The target was bL25 (rplY), a protein of the large ribosomal subunit from Marinomonas sp. Its site combined exposed strands with a short helix and the following loop near the C-terminus.

Target sequence: MSLSINAVARTQEGKGASRRLRNEGLVPAVIYGGETAPVSISFKDNELLKAVGTPGFLTGLVEVTVEGKTEQVLVKALQRHPSTGAVMHMDLQRAQADKAITTRVPLSFINAAQSEGVSKQGGRLTVESKLAEVRCLPANLPEVLTVDVIKGQLDQIFHLSDVILPEGVELVSLLKGEDHDQPIARIGKSKR

The starting binder was an antibody Fv: VH: QVQLVQSGAEVKKPGASVKLSCKASGYTFTKYYINWVRQAPGKGLEWIARINPNRGKTYYNEKFKGRATLTADKSTSTAYMQLSSLRSEDTAVYFCARDTYYYDSGLYPEYFDYWGQGTTVTVSS VL: DIVMTQSPSSLSASVGDRVTITCKASQDISSYVAWYQQKPGKAPKALIYAASSLQSGVPDRFTGSGSGTDFTLTISSLQPEDFADYFCQQSYDTPYTFGGGTKVEIK

The predicted pose of the binder on its target:
């Protein structure tokens, strides 16, 4: 099921206009990037709240429909009210099908409990990075990247090069060479 | 305090080689990359190469590959760049700069936080 | 190679003016942008890293913004010591590349 949301174009801008929109149950946002000028839009607060709670909305491609015209975008910035958590503003970047995008994708570490480091050597998996930055065409953007730690030993460190990559997906750090192969998790001695 | 002190000005004839030095102090030399950047008179900045001083591994801008050679001496905390087959177009100020990568692995993206004072290389017939 | 297109190439401004300098990358480089100030005969000095983070010791009148392909450096109230050249630099992929520079001159 594709992630999608409807939006309304807005012509009023500035902090006063944004405050009035929020008082009316609307969340201001901007779509930018690509070859066209930025477009100011608003979302219905209740629809946006539901969408933000949907897995993949903040980390994946989203279809935004404005006055019958649909664009693919990525959520690049989100401002929340400090006490209520309500979304106050969103920045959206256009994704073009023939141009690579850079975004952060969640990491999933699997099989830690079955590893020798954890099951037999008294170790515990400590995750140091929950996200990895990728470059790919929009159609190749994965929802999650997997790191299989089944062969992990006590004191072993896992790196970006241990991430299982789908076809067409590159890790941004590794574009600069093997010496940018940063640690992402380790199996260390458990203290409790 | 971090400091990068570069060798003095050089005047060379076309076809010669030059070897520039960059002495680091105030930090653990082997924890950070050293980059070399040049600036021709009245021009912008051009990245040449970088070296990991701990292992000596180098990465070159393809434009300079084959002419530029980076080395590092851990015992003196000094990085070197040799540029061979000099031409008048190589007349520039050459900078060394510290990369934030290893020590601040949580600083992402990396950048050049400290620069040497520059070495002027003049190539004239 | 990633091309950083910086504009304007020069500008004239008065003390107290708000100054904006832009860089456009030839591809999405996320936030892998730094901004440097360079005075005549001197090495560049880092102002902004990671597109928007202020380097230690740099006045807060300097701000950086942007992500993806479009980046800006803003000086909110220009001071006499701010007349200099400014460069953006990408560190997303090698070769690292710089914008063509912006000379900020007193009007």
């Amino acid at each position: 099921m594709s992630l999608s949301i409807n939006a309304v174009a807005r012509t009023q801008e500035g902090k006063g206009a944004s405050r009035r929109l929020r008082n009316e149950g609307l969340v201001p946002a901007v779509i930018y990037g690509g070859e066209t000028a930025p477009v100011s839009i608003s979302f219905k607060d209740n629809e946006l709240l539901k969408a933000v709670g949907t897995p993949g909305f903040l980390t994946g491609l989203v279809e935004v429909t404005v006055e019958g015209k649909t664009e693919q975008v990525l959520v690049k910035a989100l401002q929340r009210h400090p006490s209520t958590g309500a979304v106050m503003h969103m920045d959206l970047q256009r994704a073009q099908a023939d141009k690579a995008i850079t975004t952060r994708v969640p990491l999933s570490f699997i099989n830690a409990a079955q590893s020798e480091g954890v099951s037999k050597q008294g170790g515990r998996l400590t995750v140091e990075s929950k996200l990895a930055e990728v470059r790919c065409l929009p159609a190749n953007l994965p929802e999650v990247l997997t790191v299989d730690v089944i062969k992990g030993q006590l004191d072993q460190i896992f790196h970006l090069s241990d991430v299982i990559l789908p076809e067409g997906v590159e890790l941004v750090s590794l574009l600069k060479g093997e010496d940018h192969d940063q640690p992402i998790a380790r199996i260390g001695k458990s203290k409790r | 305090q971090v400091q990068l002190v570069q060798s003095g000005a050089e005047v060379k004839k076309p076809g010669a080689s030059v070897k520039l030095s960059c002495k680091a102090s105030g930090y653990t030399f082997t924890k950070y990359y050293i980059n070399w950047v040049r600036q021709a008179p009245g021009k912008g900045l051009e990245w040449i190469a970088r070296i990991n001083p701990n292992r000596g591994k180098t990465y070159y801008n393809e434009k300079f590959k084959g002419r530029a050679t980076l080395t590092a001496d851990k015992s003196t905390s000094t990085a070197y760049m040799q540029l061979s087959s000099l031409r008048s177009e190589d007349t520039a100020v050459y900078f060394c700069a510290r990369d934030t990568y290893y020590y601040d692995s949580g600083l992402y993206p990396e950048y050049f936080d400290y620069w040497g004072q520059g070495t002027t290389v003049t190539v004239s017939s | 190679d990633i091309v950083m297109t910086q504009s304007p190439s020069s500008l004239s401004a008065s003390v107290g003016d708000r100054v904006t300098i832009t860089c456009k990358a030839s591809q999405d480089i996320s936030s892998y942008v730094a901004w440097y100030q360079q005075k005549p005969g001197k090495a560049p000095k880092a102002l902004i890293y990671a597109a928007s983070s202020l380097q230690s010791g740099v006045p807060d009148r300097f701000t950086g913004s942007g992500s993806g392909t479009d980046f800006t450096l803003t000086i909110s109230s220009l001071q006499p010591e701010d007349f200099a050249d400014y460069f953006c630099q990408q560190s997303y992929d090698t070769p690292y590349t710089f914008g063509g520079g912006t000379k900020v001159e007193i009007k």

All structures and effects described here are unverified predictions from a structural model, not measurements. Binder residues carry H: (heavy chain) or L: (light chain), target residues have no prefix, and numbering is sequential along each chain.

At the outset, the heavy chain met K176, D179 and H180, while the light chain spanned the strands around T102 and E133 and the helix from V172 to K176.

The first variant combined H:Y59→Q, H:Y108→K and L:Y92→E. H:Y59 had hydrogen-bonded to D179, and H:Y108 had no steady partner. L:Y92 had hydrogen-bonded to T102 and lain against R135, V172 and L175. The modelled interaction became far weaker, and the starting design remained the parent sequence. The binder could no longer be placed with confidence. Putting a carboxylate beside nonpolar side chains was a plausible cause, although no mutation was tested alone.

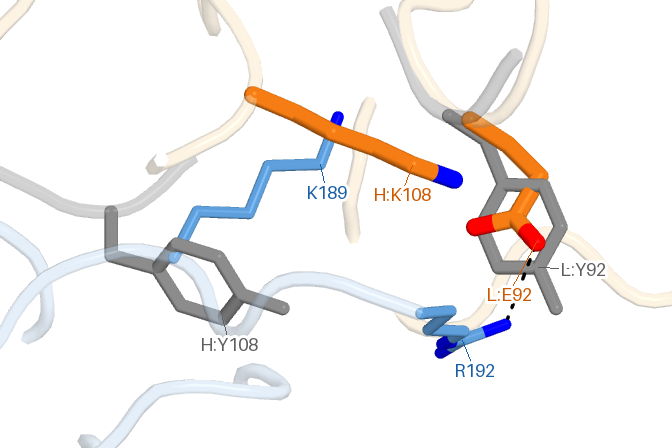
L:Y92→E and H:Y108→K with target K189 and R192, the old binder overlaid on the new pose (old side chains gray, new ones orange, target residues blue). The close-ups each come from a single predicted structure, whose polar contacts are dashed; the text follows the consensus of the predictions, so the two can differ.

H:R55→S, H:Y102→T, H:G106→S and H:L107→G replaced residues in CDR-H2 and CDR-H3 that had no consistent target contact. This variant came out ahead in the prediction and became the parent sequence. H:S106 only grazed Q182, but the unchanged H:Y103 now rested against D181 and P183 and hydrogen-bonded to the D181 backbone. The mutations may together have let CDR-H3 settle differently.

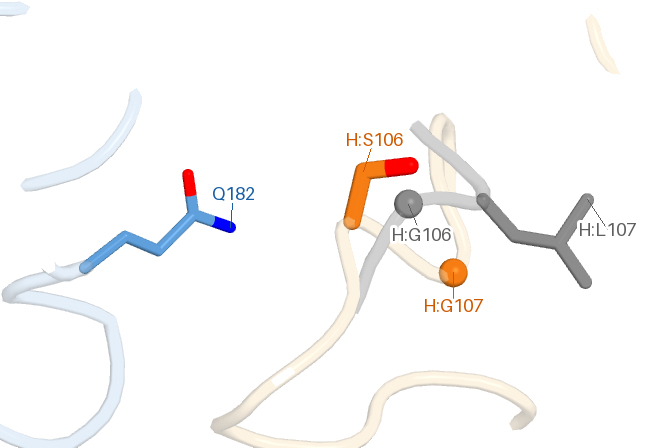
H:L107→G and H:G106→S, shown with target Q182.

Next came H:Y59→H, H:S106→Q, L:Y32→D and L:S91→Q. H:Y59 had hydrogen-bonded to D179, H:S106 had brushed Q182, L:Y32 had hydrogen-bonded to E133 while covering V172, and the L:S91 backbone had bonded to K176. The set was predicted to weaken binding greatly and was dropped. L:Q91 kept its backbone bond and H:Q106 bonded to E128, but H:H59 only skimmed K176 and L:D32 sat close to E133. Repulsion between these acids, along with the lost tyrosine contacts, probably contributed.

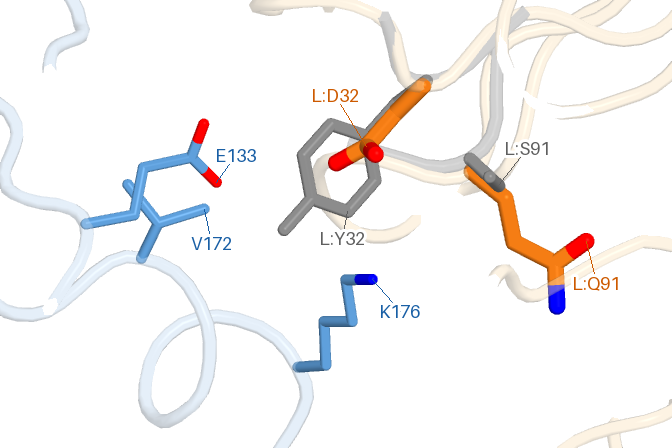
L:Y32→D and L:S91→Q, shown with target E133, V172 and K176.

The single mutation H:D99→E lengthened a CDR-H3 side chain that had no stable contact with the target. It was predicted to be damaging and was not kept. The glutamate hydrogen-bonded to H180, yet H:Y103 lost its hold on D181 and P183. The extra methylene seemed to gain a polar contact at the cost of disturbing the loop.

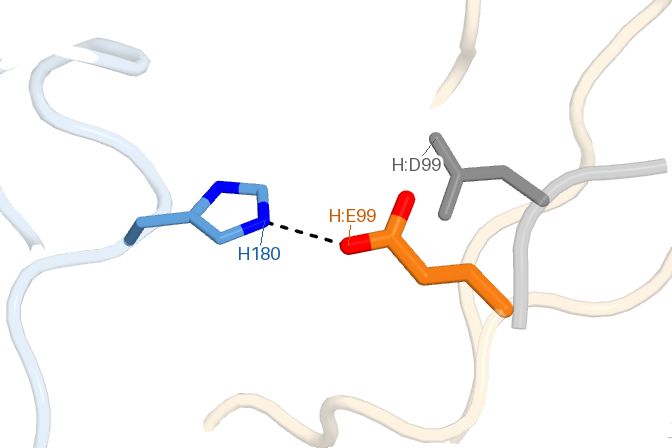
H:D99→E, shown with target H180.

In CDR-H2, H:N52→Y and H:N54→G replaced, respectively, an asparagine hydrogen-bonded to D179 and one without a regular partner. The pair came out behind the parent sequence in the prediction and was discarded. H:Y52 made only glancing contact with D179. Its ring may have fitted poorly, or the glycine may have loosened the loop.

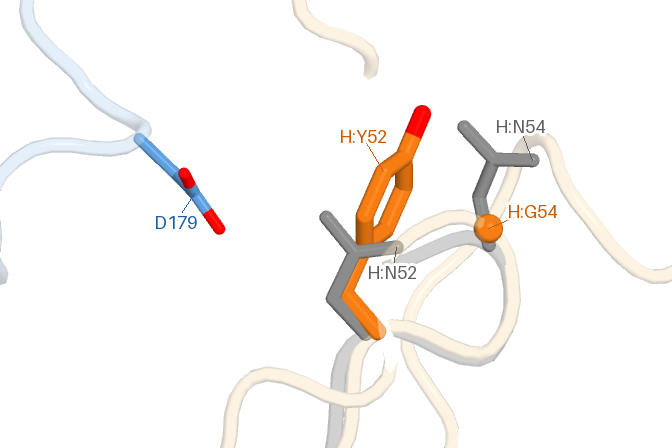
H:N52→Y and H:N54→G, shown with target D179.

Another variant carried H:K57→Y, L:Q27→Y, L:Y32→G and L:D93→M. H:K57 had formed a salt bridge with E178, L:Q27 had grazed R135, L:Y32 had engaged E133 and V172, and L:D93 had paired with R135 while touching L175. These mutations were predicted to destabilize the complex, so the parent sequence stood. H:Y57 and L:Y27 hydrogen-bonded to E178 and R135, respectively, and L:M93 still touched L175. However, the salt bridges vanished, L:G32 reached nothing, and H:Y103 left D181 and P183. The losses apparently outweighed the new aromatic contacts.

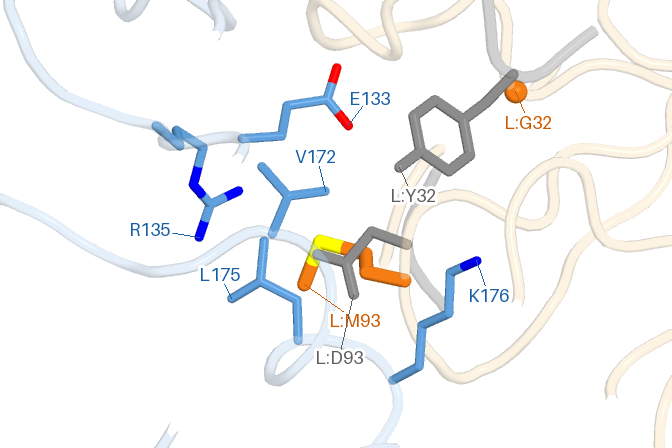
L:D93→M and L:Y32→G, shown with target E133, R135, V172, L175 and K176.

H:N52→H, H:Y101→W, L:S31→N and L:D93→E followed. H:N52 had bonded to D179, and H:Y101 to its backbone while leaning on H180. L:S31 had no steady partner, and L:D93 had met R135 and L175. The modelled interaction grew stronger, making this the new parent sequence. H:W101 lay against H180 and Q182, L:E93 preserved the aspartate's contacts, and H:S105 gained hydrogen bonds to Q182. Neither H:H52 nor L:N31 engaged the target, so the bond from H:N52 appeared dispensable. The broader indole may have helped, but its share was not isolated.

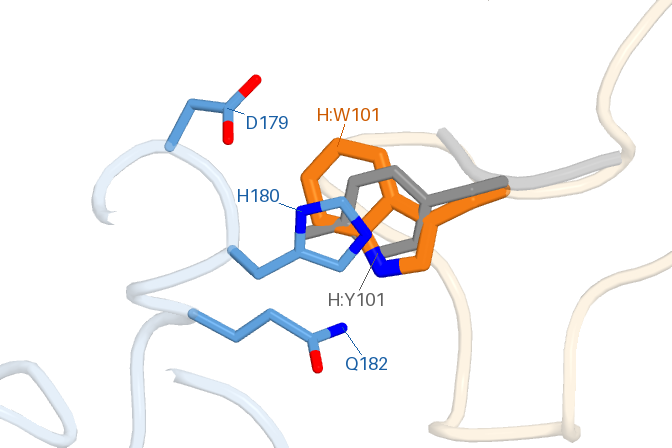
H:Y101→W, shown with target D179, H180 and Q182.

H:S55→T and H:S105→P altered two serines, the former without lasting target contact and the latter bonded to Q182 through backbone and side chain. Predicted binding was essentially unchanged, and the parent sequence was retained. The proline lightly touched E128, S129, Q182 and P183. The H:T102 backbone now bonded to Q182, perhaps compensating for proline's inability to donate a hydrogen bond.

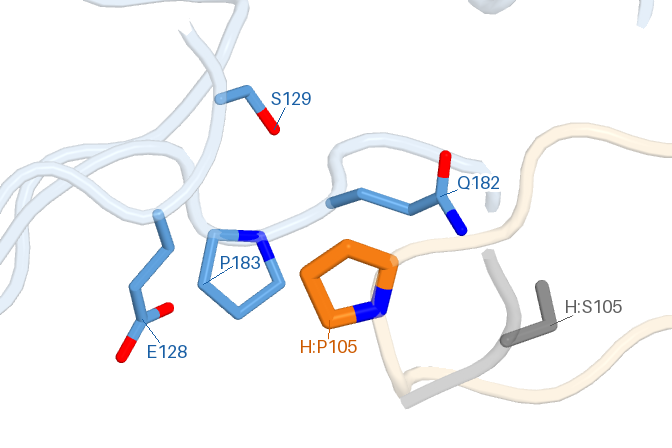
H:S105→P with target E128, S129, Q182 and P183, the old binder overlaid on the new pose.

Within CDR-H3, H:D104→E, H:S105→P and H:Y108→F were tried together. Of the old residues, only H:S105 had held the target, at Q182. The variant was predicted to be tolerated, without gain, and was set aside. H:P105 rested on Q182, H:E104 brushed it, and H:F108 had no partner. The backbone bond from H:T102 to Q182 reappeared, suggesting the same compensation.

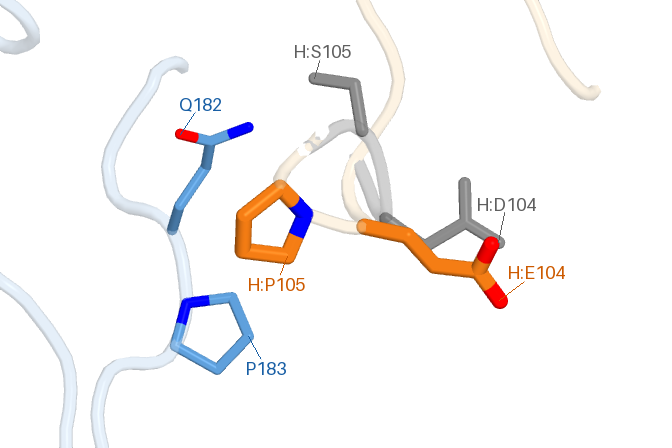
H:S105→P and H:D104→E, shown with target Q182 and P183.

A related variant joined H:S55→T, H:D104→E and H:S105→P, again at positions whose only steady contacts had been those of H:S105 with Q182. It came out level in the prediction and was not adopted. The proline lay against Q182, while H:T55 and H:E104 stayed unengaged. New bonds from H:T102 to Q182 and from L:T94 to the L175 backbone may have balanced the losses, which included the bond from H:E110 to H180.

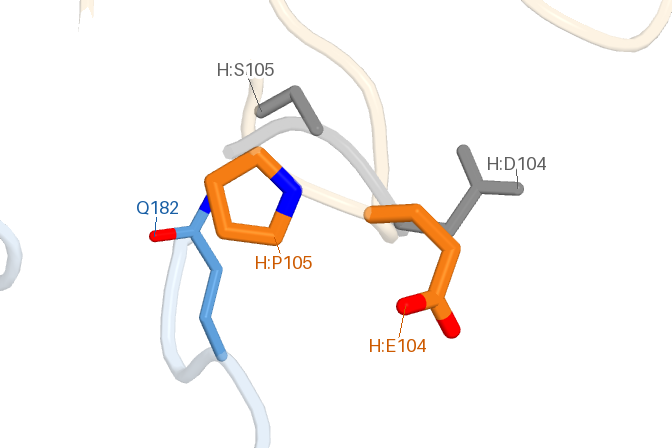
H:S105→P and H:D104→E, shown with target Q182.

H:N35→H, at a CDR-H1 position without steady target contact, was then combined with H:S55→T, H:D104→E and H:S105→P, the last replacing the serine bonded to Q182. The modelled interaction was about as strong as before, leaving the parent sequence in place. H:H35 and H:T55 found no partner, and H:E104 and H:P105 merely skimmed Q182. H:Y103 exchanged H159 and P183 for the D179 backbone, in what seemed an even trade overall.

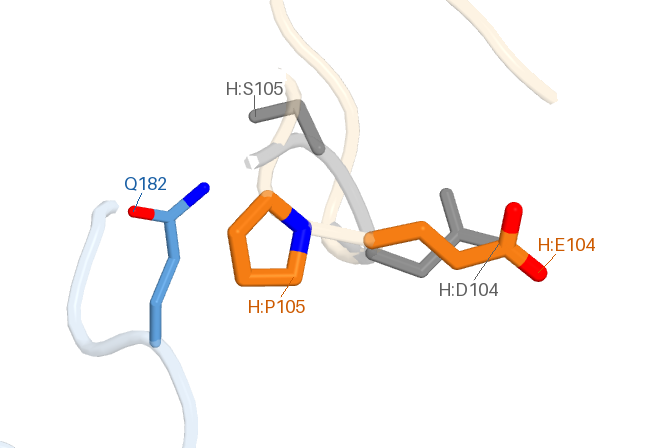
H:S105→P and H:D104→E, drawn alongside target Q182.

H:I34→M and the reversion H:H52→N next accompanied H:D104→E and H:S105→P. Among the replaced residues, only H:S105 had a regular partner, Q182. This combination was predicted to strengthen binding slightly and became the parent sequence. The H:E104 backbone bonded to Q182, and H:P105 grazed E128, S129 and Q182. Elsewhere, L:Q27 bonded to R135 and the L:S91 backbone to K176. Neither H:M34 nor H:N52 engaged the target, so any contribution from them was probably indirect.

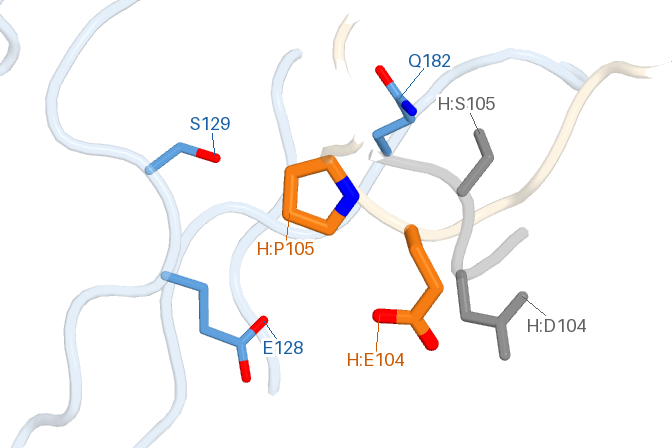
H:S105→P and H:D104→E with target E128, S129 and Q182, the old binder overlaid on the new pose.

H:M34→I and L:S30→T changed a methionine with no target partner and a serine that rested on T102. Predicted binding hardly moved, and neither mutation was kept. H:I34 remained unengaged and L:T30 also rested on T102, suggesting room for the added methyl group but little benefit.

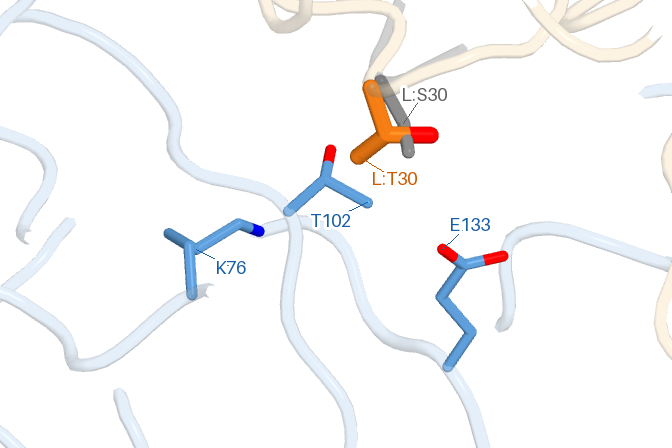
L:S30→T, shown with target K76, T102 and E133.

H:M34→I was also paired with H:E104→N, replacing the unengaged methionine and the glutamate whose backbone bonded to Q182. The variant drew level with the parent sequence in the prediction and did not replace it. H:N104 scarcely reached Q182, a loss possibly offset by a salt bridge from H:K57 to E178 and a bond from the H:S106 backbone to target R104.

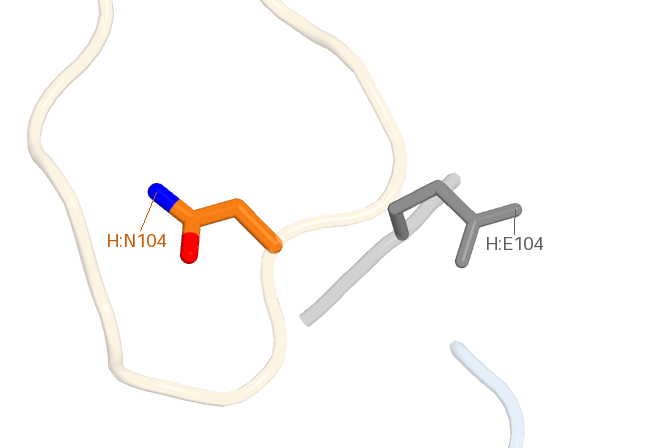
H:E104→N, with no target residue near enough to be drawn.

The best design overall came from the twelfth variant: VH: QVQLVQSGAEVKKPGASVKLSCKASGYTFTKYYMNWVRQAPGKGLEWIARINPNSGKTYYNEKFKGRATLTADKSTSTAYMQLSSLRSEDTAVYFCARDTWTYEPSGYPEYFDYWGQGTTVTVSS VL: DIVMTQSPSSLSASVGDRVTITCKASQDISNYVAWYQQKPGKAPKALIYAASSLQSGVPDRFTGSGSGTDFTLTISSLQPEDFADYFCQQSYETPYTFGGGTKVEIK

It was predicted to bind far more strongly than the starting design, with a confidently modelled interface. It carried H:I34→M, H:R55→S, H:Y101→W, H:Y102→T, H:D104→E, H:S105→P, H:G106→S, H:L107→G, L:S31→N and L:D93→E.

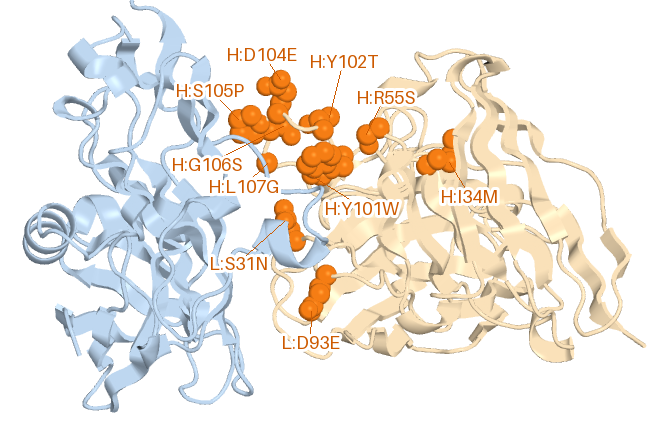
The whole final complex, with the target pale blue, the binder pale orange and side chains that differ from the start as orange spheres.

Overall, the predictions favored aromatic side chains surrounded by complementary charges. Tyrosines at L:32 and L:92 covered the nonpolar patch around V172 and L175 while hydrogen-bonding to E133 and T102. Along the target's loop, H:Y33, H:Y59, H:W101 and H:Y103 supplied broad rings against the stretch from G177 to P183. A base at H:50 matched D179, and acids at H:110 and L:93 matched K176 and R135, while polar groups at L:28 and L:94 bonded to the target backbone. H:104 and H:105 tolerated the substitutions tried near Q182.

The predictions disfavored lengthening H:D99 to glutamate. They also disfavored combinations that put acids at L:32 or L:92, stripped the ring from L:32 or H:59, or paired tyrosine at H:52 with glycine at H:54, although those mutations were never isolated. New hydrogen bonds were generally a poor exchange for the established light-chain tyrosine contacts.